# Design review: a minibinder for a Rhodobacterales hemoglobin-like flavoprotein

Target, the hemoglobin-like flavoprotein (possibly one domain of it): MTPKQVELVETSFKAFVPVAYQTTEDFYESLFRVSPHLRGLFPKDMQGLRKKLVETLTYVVNGLRYPDALLPVVRDLGRRHKGFRVEPGYYALVSAALIESMERAMGTAFGPEVKQAWKACITFLATEMITAGEAA

Starting binder, 87 residues: GKSDEEEIDEIWAIEDPDEKLKKLAEFGARMMRKDFGDEADDFIKRLEKAAEDLIKSGDVSDEIIISFYIIFLLYYFLYYFDKVLKQ

Modelled complex:
Amino acid sequence: MTPKQVELVETSFKAFVPVAYQTTEDFYESLFRVSPHLRGLFPKDMQGLRKKLVETLTYVVNGLRYPDALLPVVRDLGRRHKGFRVEPGYYALVSAALIESMERAMGTAFGPEVKQAWKACITFLATEMITAGEAA
Amino acid sequence: GKSDEEEIDEIWAIEDPDEKLKKLAEFGARMMRKDFGDEADDFIKRLEKAAEDLIKSGDVSDEIIISFYIIFLLYYFLYYFDKVLKQ
């Protein structure tokens, strides 16, 4: 990631927080579209799950400038994911769903450079997780 | 002991989609309880219930199994960071 891409992610994330409810609802719905029975994995009240997602994204976004604190956490998660046989395609599916939901919620504030910066952020983190799992 | 990697590999090799989904739910529940304890109880109940409901529906496809597993992985991810944030 370039310093400009880090700035774009940080700035766009500040704009994301006010619309986080709509974005996270749309994101979660895209995950259970294949069967209504998957909806049962989600609670009736989505407020808690929305909060967890926003807090997680906040931690990650703030950590982009403090990689010494962020990367050990990301790498530990990568080692755990190896034990779960997480495939690169799974990361791509979830990340695409999240990015598309943010794009829909933020409109022109989420332009092509911002979208590309988020893709680079997620690619960076996924690469760190996969590499840590392979080294384990 | 069988490693987590060996266990999940065996589960994905199961041919019967109902049995595969049941075993994935059991695996997911064990991982959530192991790493997050009682904080995961509500999700574990939902995971087991959703697997039962999908099996009863008779509509367990590969696409649904993969989506079920991806949602488990997302929950694990969110609970992991929630635990990190509380430290």

The site was mostly helical. The binder's helix 4 ran from the target's Leu38 and Leu41 to its Tyr59 and Val73, helix 3 lay against the target's His37–Pro43 edge, and helices 1 and 2 met its Arg80–Arg85 stretch.

All structures and effects here were computed, and none was measured. Each mutant was built on the incumbent, the best design so far, and compared with it. Changes always name binder residues.

## Helix 4 and the target's Leu41 edge

The predicted verdict on Ile8Met, Asp9Tyr, Leu73Ala and Phe81Met together was reduced binding. Ala73 gave up leucine's packing against the target's Phe84 and Tyr90, and Met81 no longer reached the target's Val60. Met8 added contact with the target's Phe84, but the salt bridges from binder positions 5 and 9 to its Arg85 disappeared. Any of these losses could have contributed, and the starting design stayed.

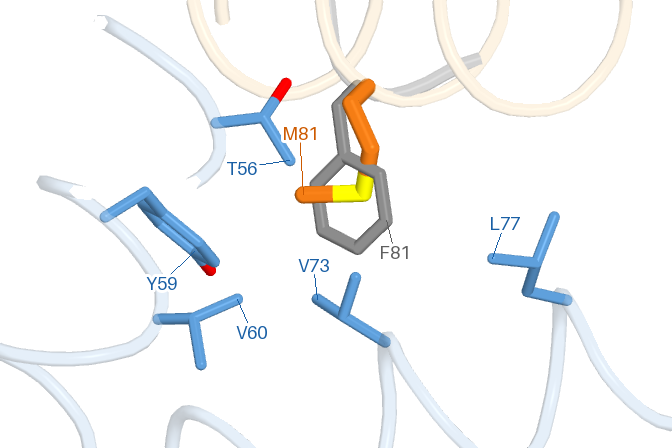
Phe81Met, with the old side chain gray, the new one orange, and the target's Thr56, Tyr59, Val60, Val73 and Leu77 blue. These views use one predicted model apiece and draw its polar contacts as dashes; the text counts only contacts that most of the models share.

In terms of predicted binding, Ala50Val was an improvement over the incumbent. On helix 3, alanine had touched only the target's Leu41, while valine also reached Gly40. Glycine leaves its backbone exposed, and a small branched side chain probably covered that surface better. Some helix 4 contacts shifted too. This mutant became the incumbent.

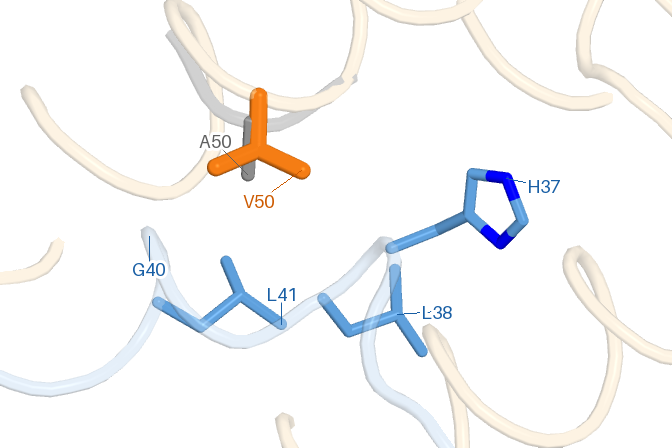
Ala50Val beside the target's His37, Leu38, Gly40 and Leu41.

The modelled consequence of Phe68Gln with Leu74Met was preserved binding. Gln68 kept contact with the target's Leu38 but let go of Leu41, while Met74 extended from the target's Phe27 to Tyr28 and Phe42. The binder's Arg46 gained a hydrogen bond to the target's Phe42 backbone. Gains and losses may have cancelled, and neither change was kept.

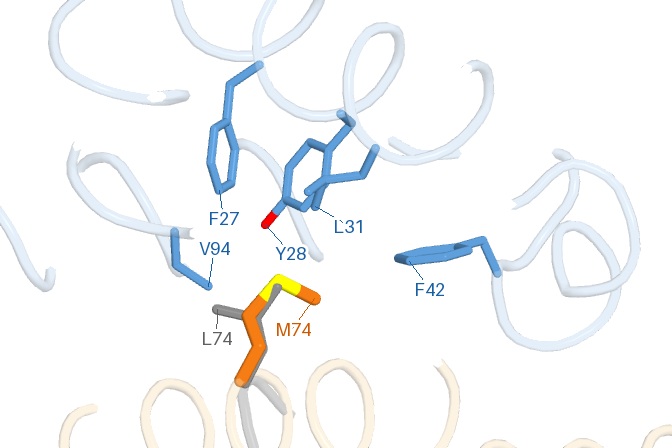
Leu74Met among the target's Phe27, Tyr28, Leu31, Phe42 and Val94.

Val50Leu with Ile64Tyr was a predicted loss for binding. Leu50 traded the target's Gly40 for Leu38. Tyr64 added a hydrogen bond to the target's His37, but the binder's Asp59 lost touch with that histidine. The larger side chains may have fitted this edge less well, though neither was tested alone. Val50 and Ile64 stayed.

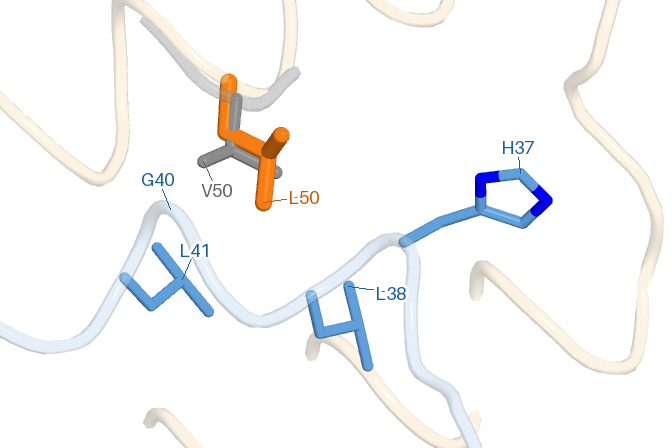
Val50Leu beside the target's His37, Leu38, Gly40 and Leu41.

Between the incumbent and the mutant carrying Phe68Leu and Leu74Phe, the better predicted binder was the mutant. Leu68 held the target's Leu38 and released Leu41, and the binder's Arg46 again bonded to the target's Phe42 backbone. The binder's Ile70 also reached the target's Leu93. Phe74 lost leucine's contact with the target's Phe27 and found no stable partner in this model, so the contacts explained the gain only partly. Both changes were carried forward.

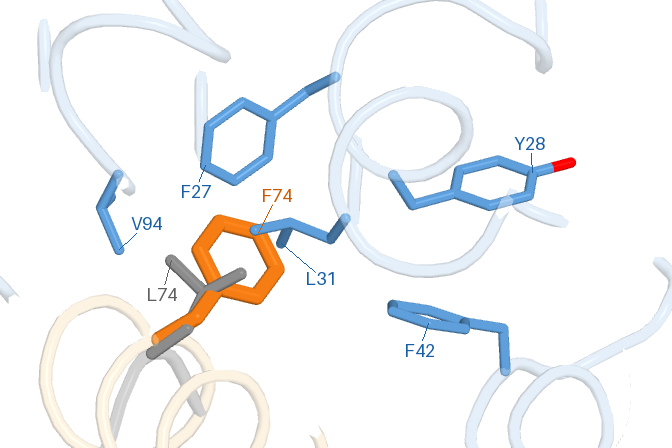
Leu74Phe with the target's Phe27, Tyr28, Leu31, Phe42 and Val94.

## Around the target's Arg80, Phe84 and His37

For Met31Leu, Ile64Val, Tyr76Phe and Asp82Pro together, the computed verdict was greatly reduced binding. The mutant could not be placed reliably on the target, leaving no new contacts to read. Tyr76Phe removed a hydroxyl that could account for the hydrogen bond to the target's Arg80. Asp82Pro removed a salt bridge to the target's Lys52 and put a helix breaker into helix 4. Both were plausible causes, and the mutant was dropped.

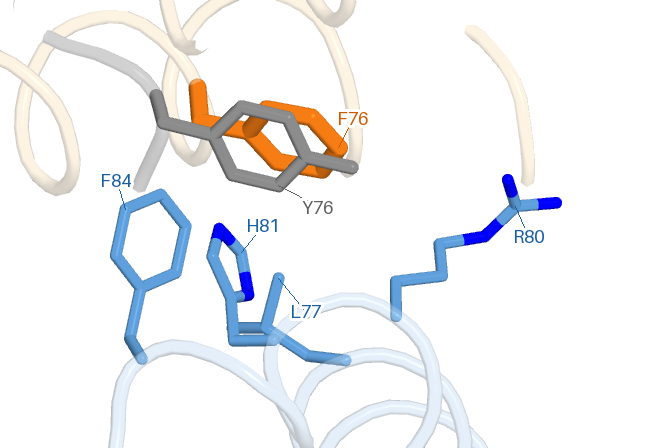
Tyr76Phe with the target's Leu77, Arg80, His81 and Phe84.

Ser67Glu with Phe72Trp was neither a gain nor a loss in predicted binding. Ser67 had only grazed the target's Leu38, and Phe72 its Phe84. Glu67 packed against the target's Val34 and Leu38, and Trp72 against its Phe84. The fuller contact brought no evident benefit, and the incumbent stood.

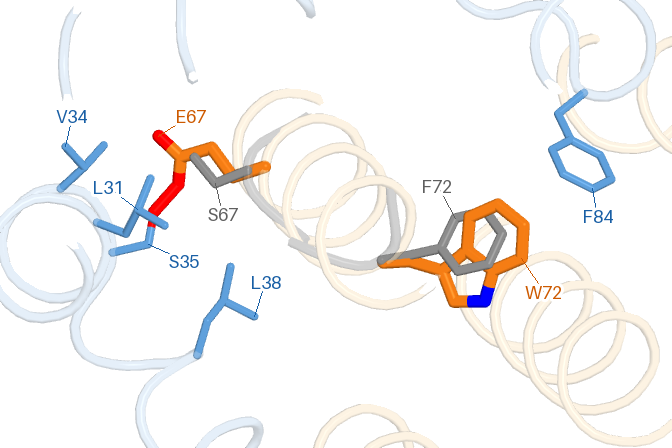
Ser67Glu and Phe72Trp with the target's Leu31, Val34, Ser35, Leu38 and Phe84.

The expected consequence of Glu5Arg, Arg46Glu, Leu68Ala and Tyr80Leu was severely weakened binding. Arg5 replaced a salt bridge to the target's Arg85 with a meeting of like charges. Glu46 lost arginine's hydrogen bonds to the target's Gly40 and Phe42 backbone, whose carbonyls suit a donor, and Ala68 scarcely reached the target's Leu38. Leu80 could not reproduce tyrosine's hydrogen bonds to the target's Asp76 and Val73 backbone. The damage was too widespread to assign, and nothing was kept.

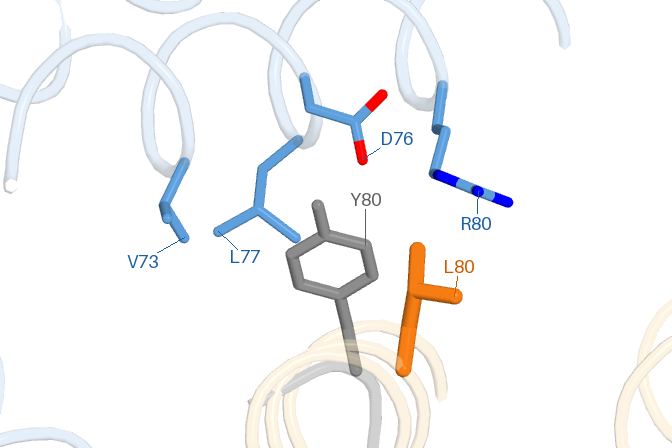
Tyr80Leu with the target's Val73, Asp76, Leu77 and Arg80.

Asp59His was binding-neutral in the model. This loop position rested against the target's His37 with either side chain, and the binder's Ile64 picked up the target's Leu38. The negative charge appeared dispensable, but Asp59 remained.

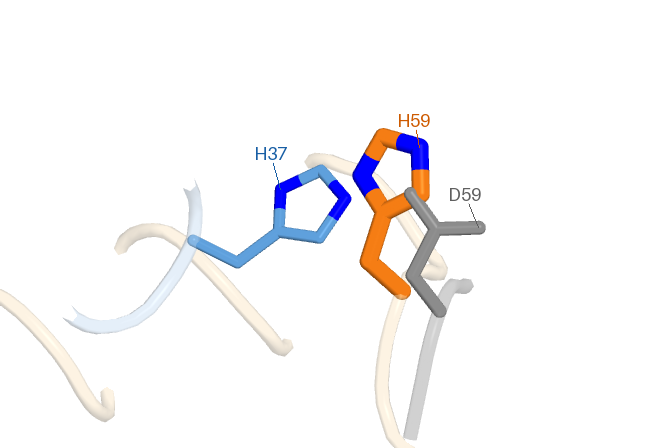
Asp59His next to the target's His37.

Of the incumbent and the mutant with Asp59Leu and Leu68Phe, the incumbent was predicted to bind better. Leu59 still touched the target's His37, and the restored Phe68 regained its Leu41. However, the binder's Arg46 exchanged its bonds to the target's Gly40 and Phe42 backbone for a bond to the Leu41 backbone, and the binder's Tyr80 lost its bond to the target's Val73. With the earlier mutants, this suggested that a ring at position 68 hindered Arg46, although Leu59 may have shared the cost. Both changes were discarded.

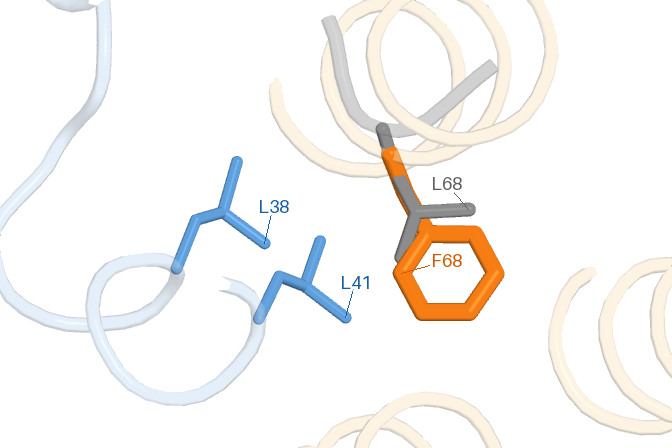
Leu68Phe against the target's Leu38 and Leu41.

The modelled verdict on Ile66Glu with Phe72Trp was unchanged binding. Position 66 had no lasting contact with the target before or after. Trp72 again lay more fully against the target's Phe84, again without evident reward, and neither change was adopted.

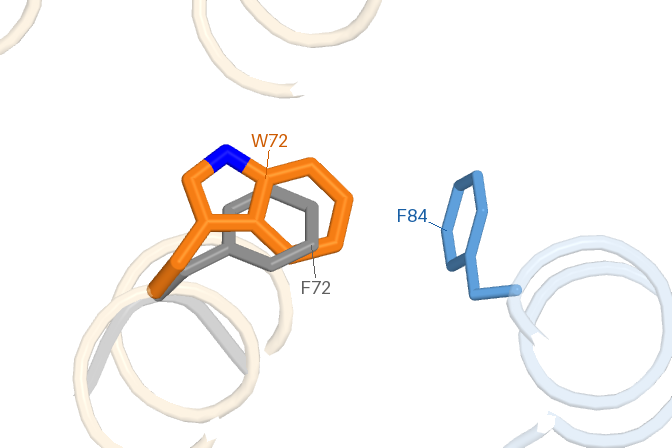
Phe72Trp beside the target's Phe84.

## The target's Tyr59 patch and the flanks of helix 4

In predicted binding, Phe72Tyr with Val84His was a step backward. Tyr72 skimmed the target's Phe84 as phenylalanine had. His84 kept valine's contacts with the target's Tyr59 and Val73 and added a hydrogen bond to Tyr59, but the binder's Phe81 lost the target's Val60, and its Ile70 lost the target's Leu93. The bulkier, polar histidine may have unsettled the helix's packing. The incumbent was retained.

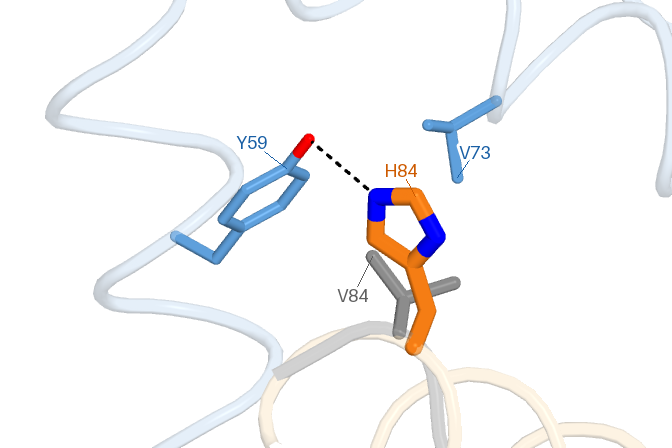
Val84His with the target's Tyr59 and Val73.

Lys34Arg preserved binding, as computed. On helix 2, lysine had made no consistent contact, and arginine only brushed the target's Phe84. That fitted a conservative swap at the rim of the interface, and the incumbent stayed.

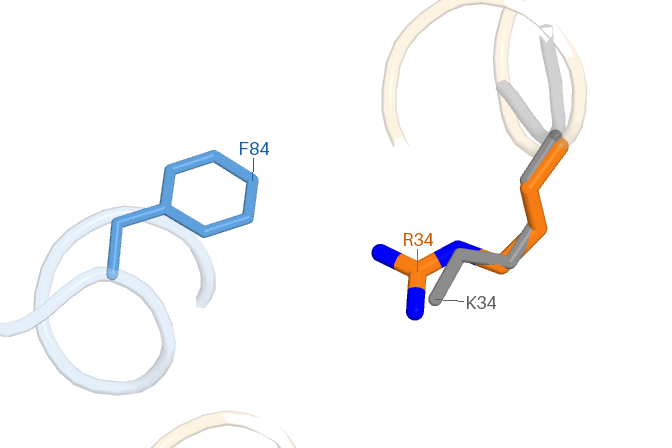
Lys34Arg near the target's Phe84.

Glu63Arg, Leu73Met, Tyr75Leu and Phe81Tyr together were a large predicted loss, with no trustworthy bound structure. Glu63 had lacked a regular partner, but the other positions were well engaged: Leu73 with the target's Phe84, Val86 and Tyr90, Tyr75 with its Leu41, Phe42 and Leu49, and Phe81 with a largely nonpolar pocket including its Val60 and Val73. An added hydroxyl might have suited that pocket poorly, but no cause was isolated. The mutant was set aside.

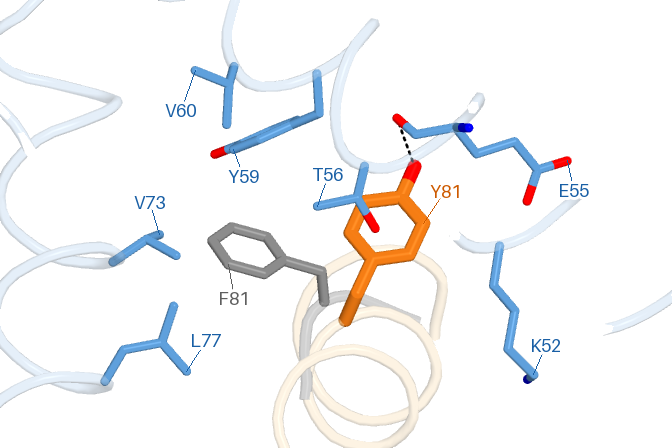
Phe81Tyr among the target's Lys52, Glu55, Thr56, Tyr59, Val60, Val73 and Leu77.

Between the incumbent and Ser67Glu alone, neither was the better predicted binder. Where serine had hardly touched the target's Leu38, glutamate packed against it and hydrogen-bonded to the target's Ser35 backbone. The cost of taking a carboxylate out of water may have offset this, and Ser67 stayed.

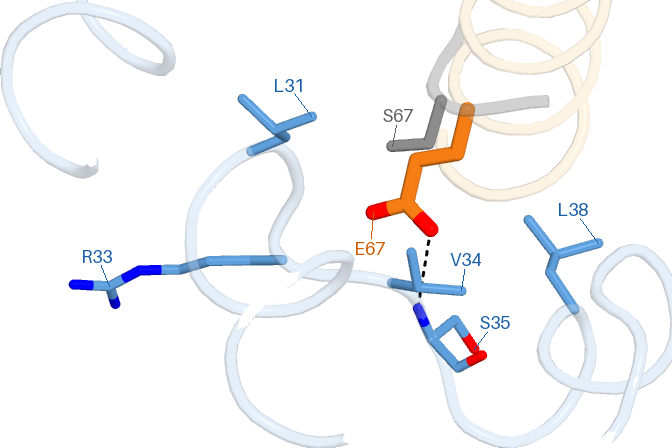
Ser67Glu with the target's Leu31, Arg33, Val34, Ser35 and Leu38.

## The middle of helix 4 and the target's Arg85

The predicted verdict on Glu5Ala with Leu78Gln was sharply reduced binding. Ala5 lost the salt bridge to the target's Arg85. Gln78 exchanged leucine's packing against the target's Lys52 and Leu53 for a hydrogen bond to the Leu53 backbone. Nearby, the binder's Tyr76 lost packing against the target's Leu77 and Arg80, and its Phe77 swung from the target's Thr56 toward His81. A polar residue at position 78 may have disturbed the whole segment, though Ala5 could also have mattered. Neither was kept.

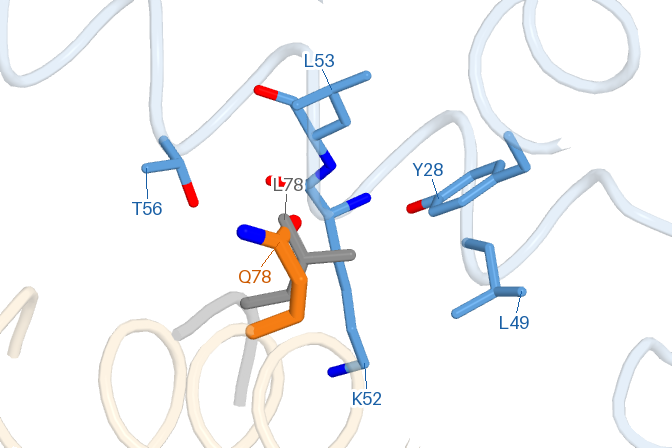
Leu78Gln with the target's Tyr28, Leu49, Lys52, Leu53 and Thr56.

In modelled binding, Ile8Met, Lys34Arg, Tyr75Ile and Phe77Asp together improved on the incumbent. Asp77 gave up phenylalanine's contact with the target's Thr56, kept its Leu77 and hydrogen-bonded to its His81, so this position plausibly benefited from a polar partner for the histidine. Ile75 kept the target's Leu49 but lost Phe42 and the bond to the Leu41 backbone. Met8 reached the target's Phe84 as well as Arg85, and the binder's Tyr69 gained a bond to the target's Arg85 backbone. Arg34, neutral alone, probably added little, but credit could not be divided among the rest. The whole set was carried forward.

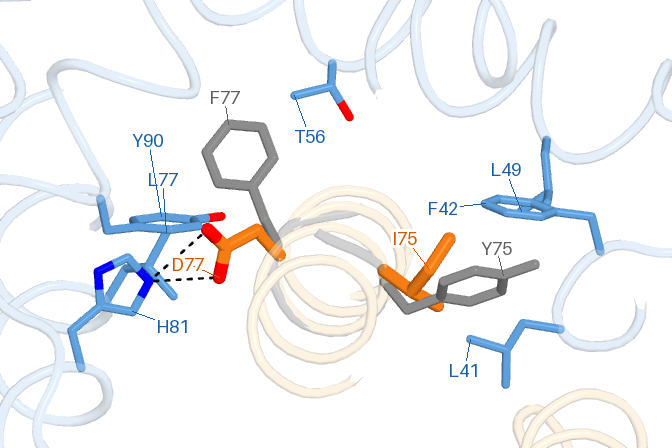
Tyr75Ile and Phe77Asp with the target's Leu41, Phe42, Leu49, Thr56, Leu77, His81 and Tyr90.

## The whole interface

That mutant was the best design overall, with a confidently modelled interface and far better predicted binding than the start. It carried Ile8Met, Lys34Arg, Ala50Val, Phe68Leu, Leu74Phe, Tyr75Ile and Phe77Asp. In this complex the binder's Phe74 did have partners, packing against the target's Tyr28, Leu31, Phe32 and Val94.

Final binder: GKSDEEEMDEIWAIEDPDEKLKKLAEFGARMMRRDFGDEADDFIKRLEKVAEDLIKSGDVSDEIIISLYIIFLFIYDLYYFDKVLKQ

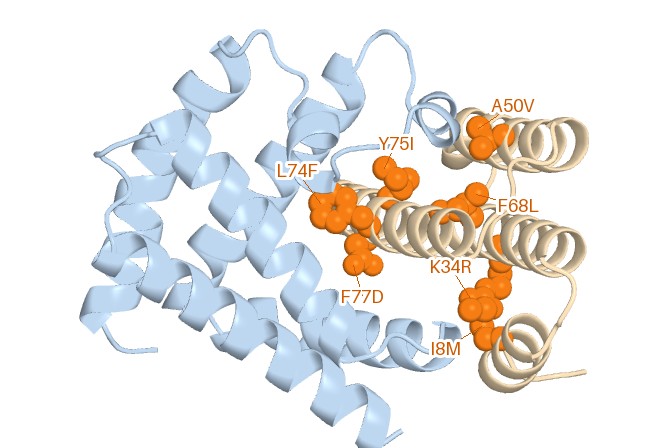
The final complex, with the target pale blue, the binder pale orange and the side chains that differ from the start as orange spheres.

The predictions favored a largely hydrophobic helix 4, with the binder's Leu73, Phe74, Leu78, Phe81 and Val84 against nonpolar surface. Its polar groups had specific partners: Tyr76 with the target's Arg80, Asp77 with its His81, Tyr80 with its Asp76, and Asp82 with its Lys52. On the flanks, they favored acidic binder residues at 5 and 9 facing the target's Arg85, arginine at 46 bonding to the target's backbone, and moderate aliphatic side chains at 50 and 68. Only Val50 was shown to help on its own, and the other preferences were inferred from grouped changes and modelled contacts.

The designs that fared worse argued against positive charge facing the target's Arg85, proline in helix 4, a shortened side chain at binder position 73, and polar replacements at 78, 81 or 84. Extra contact at binder positions 34, 67 and 72 offered no predicted gain.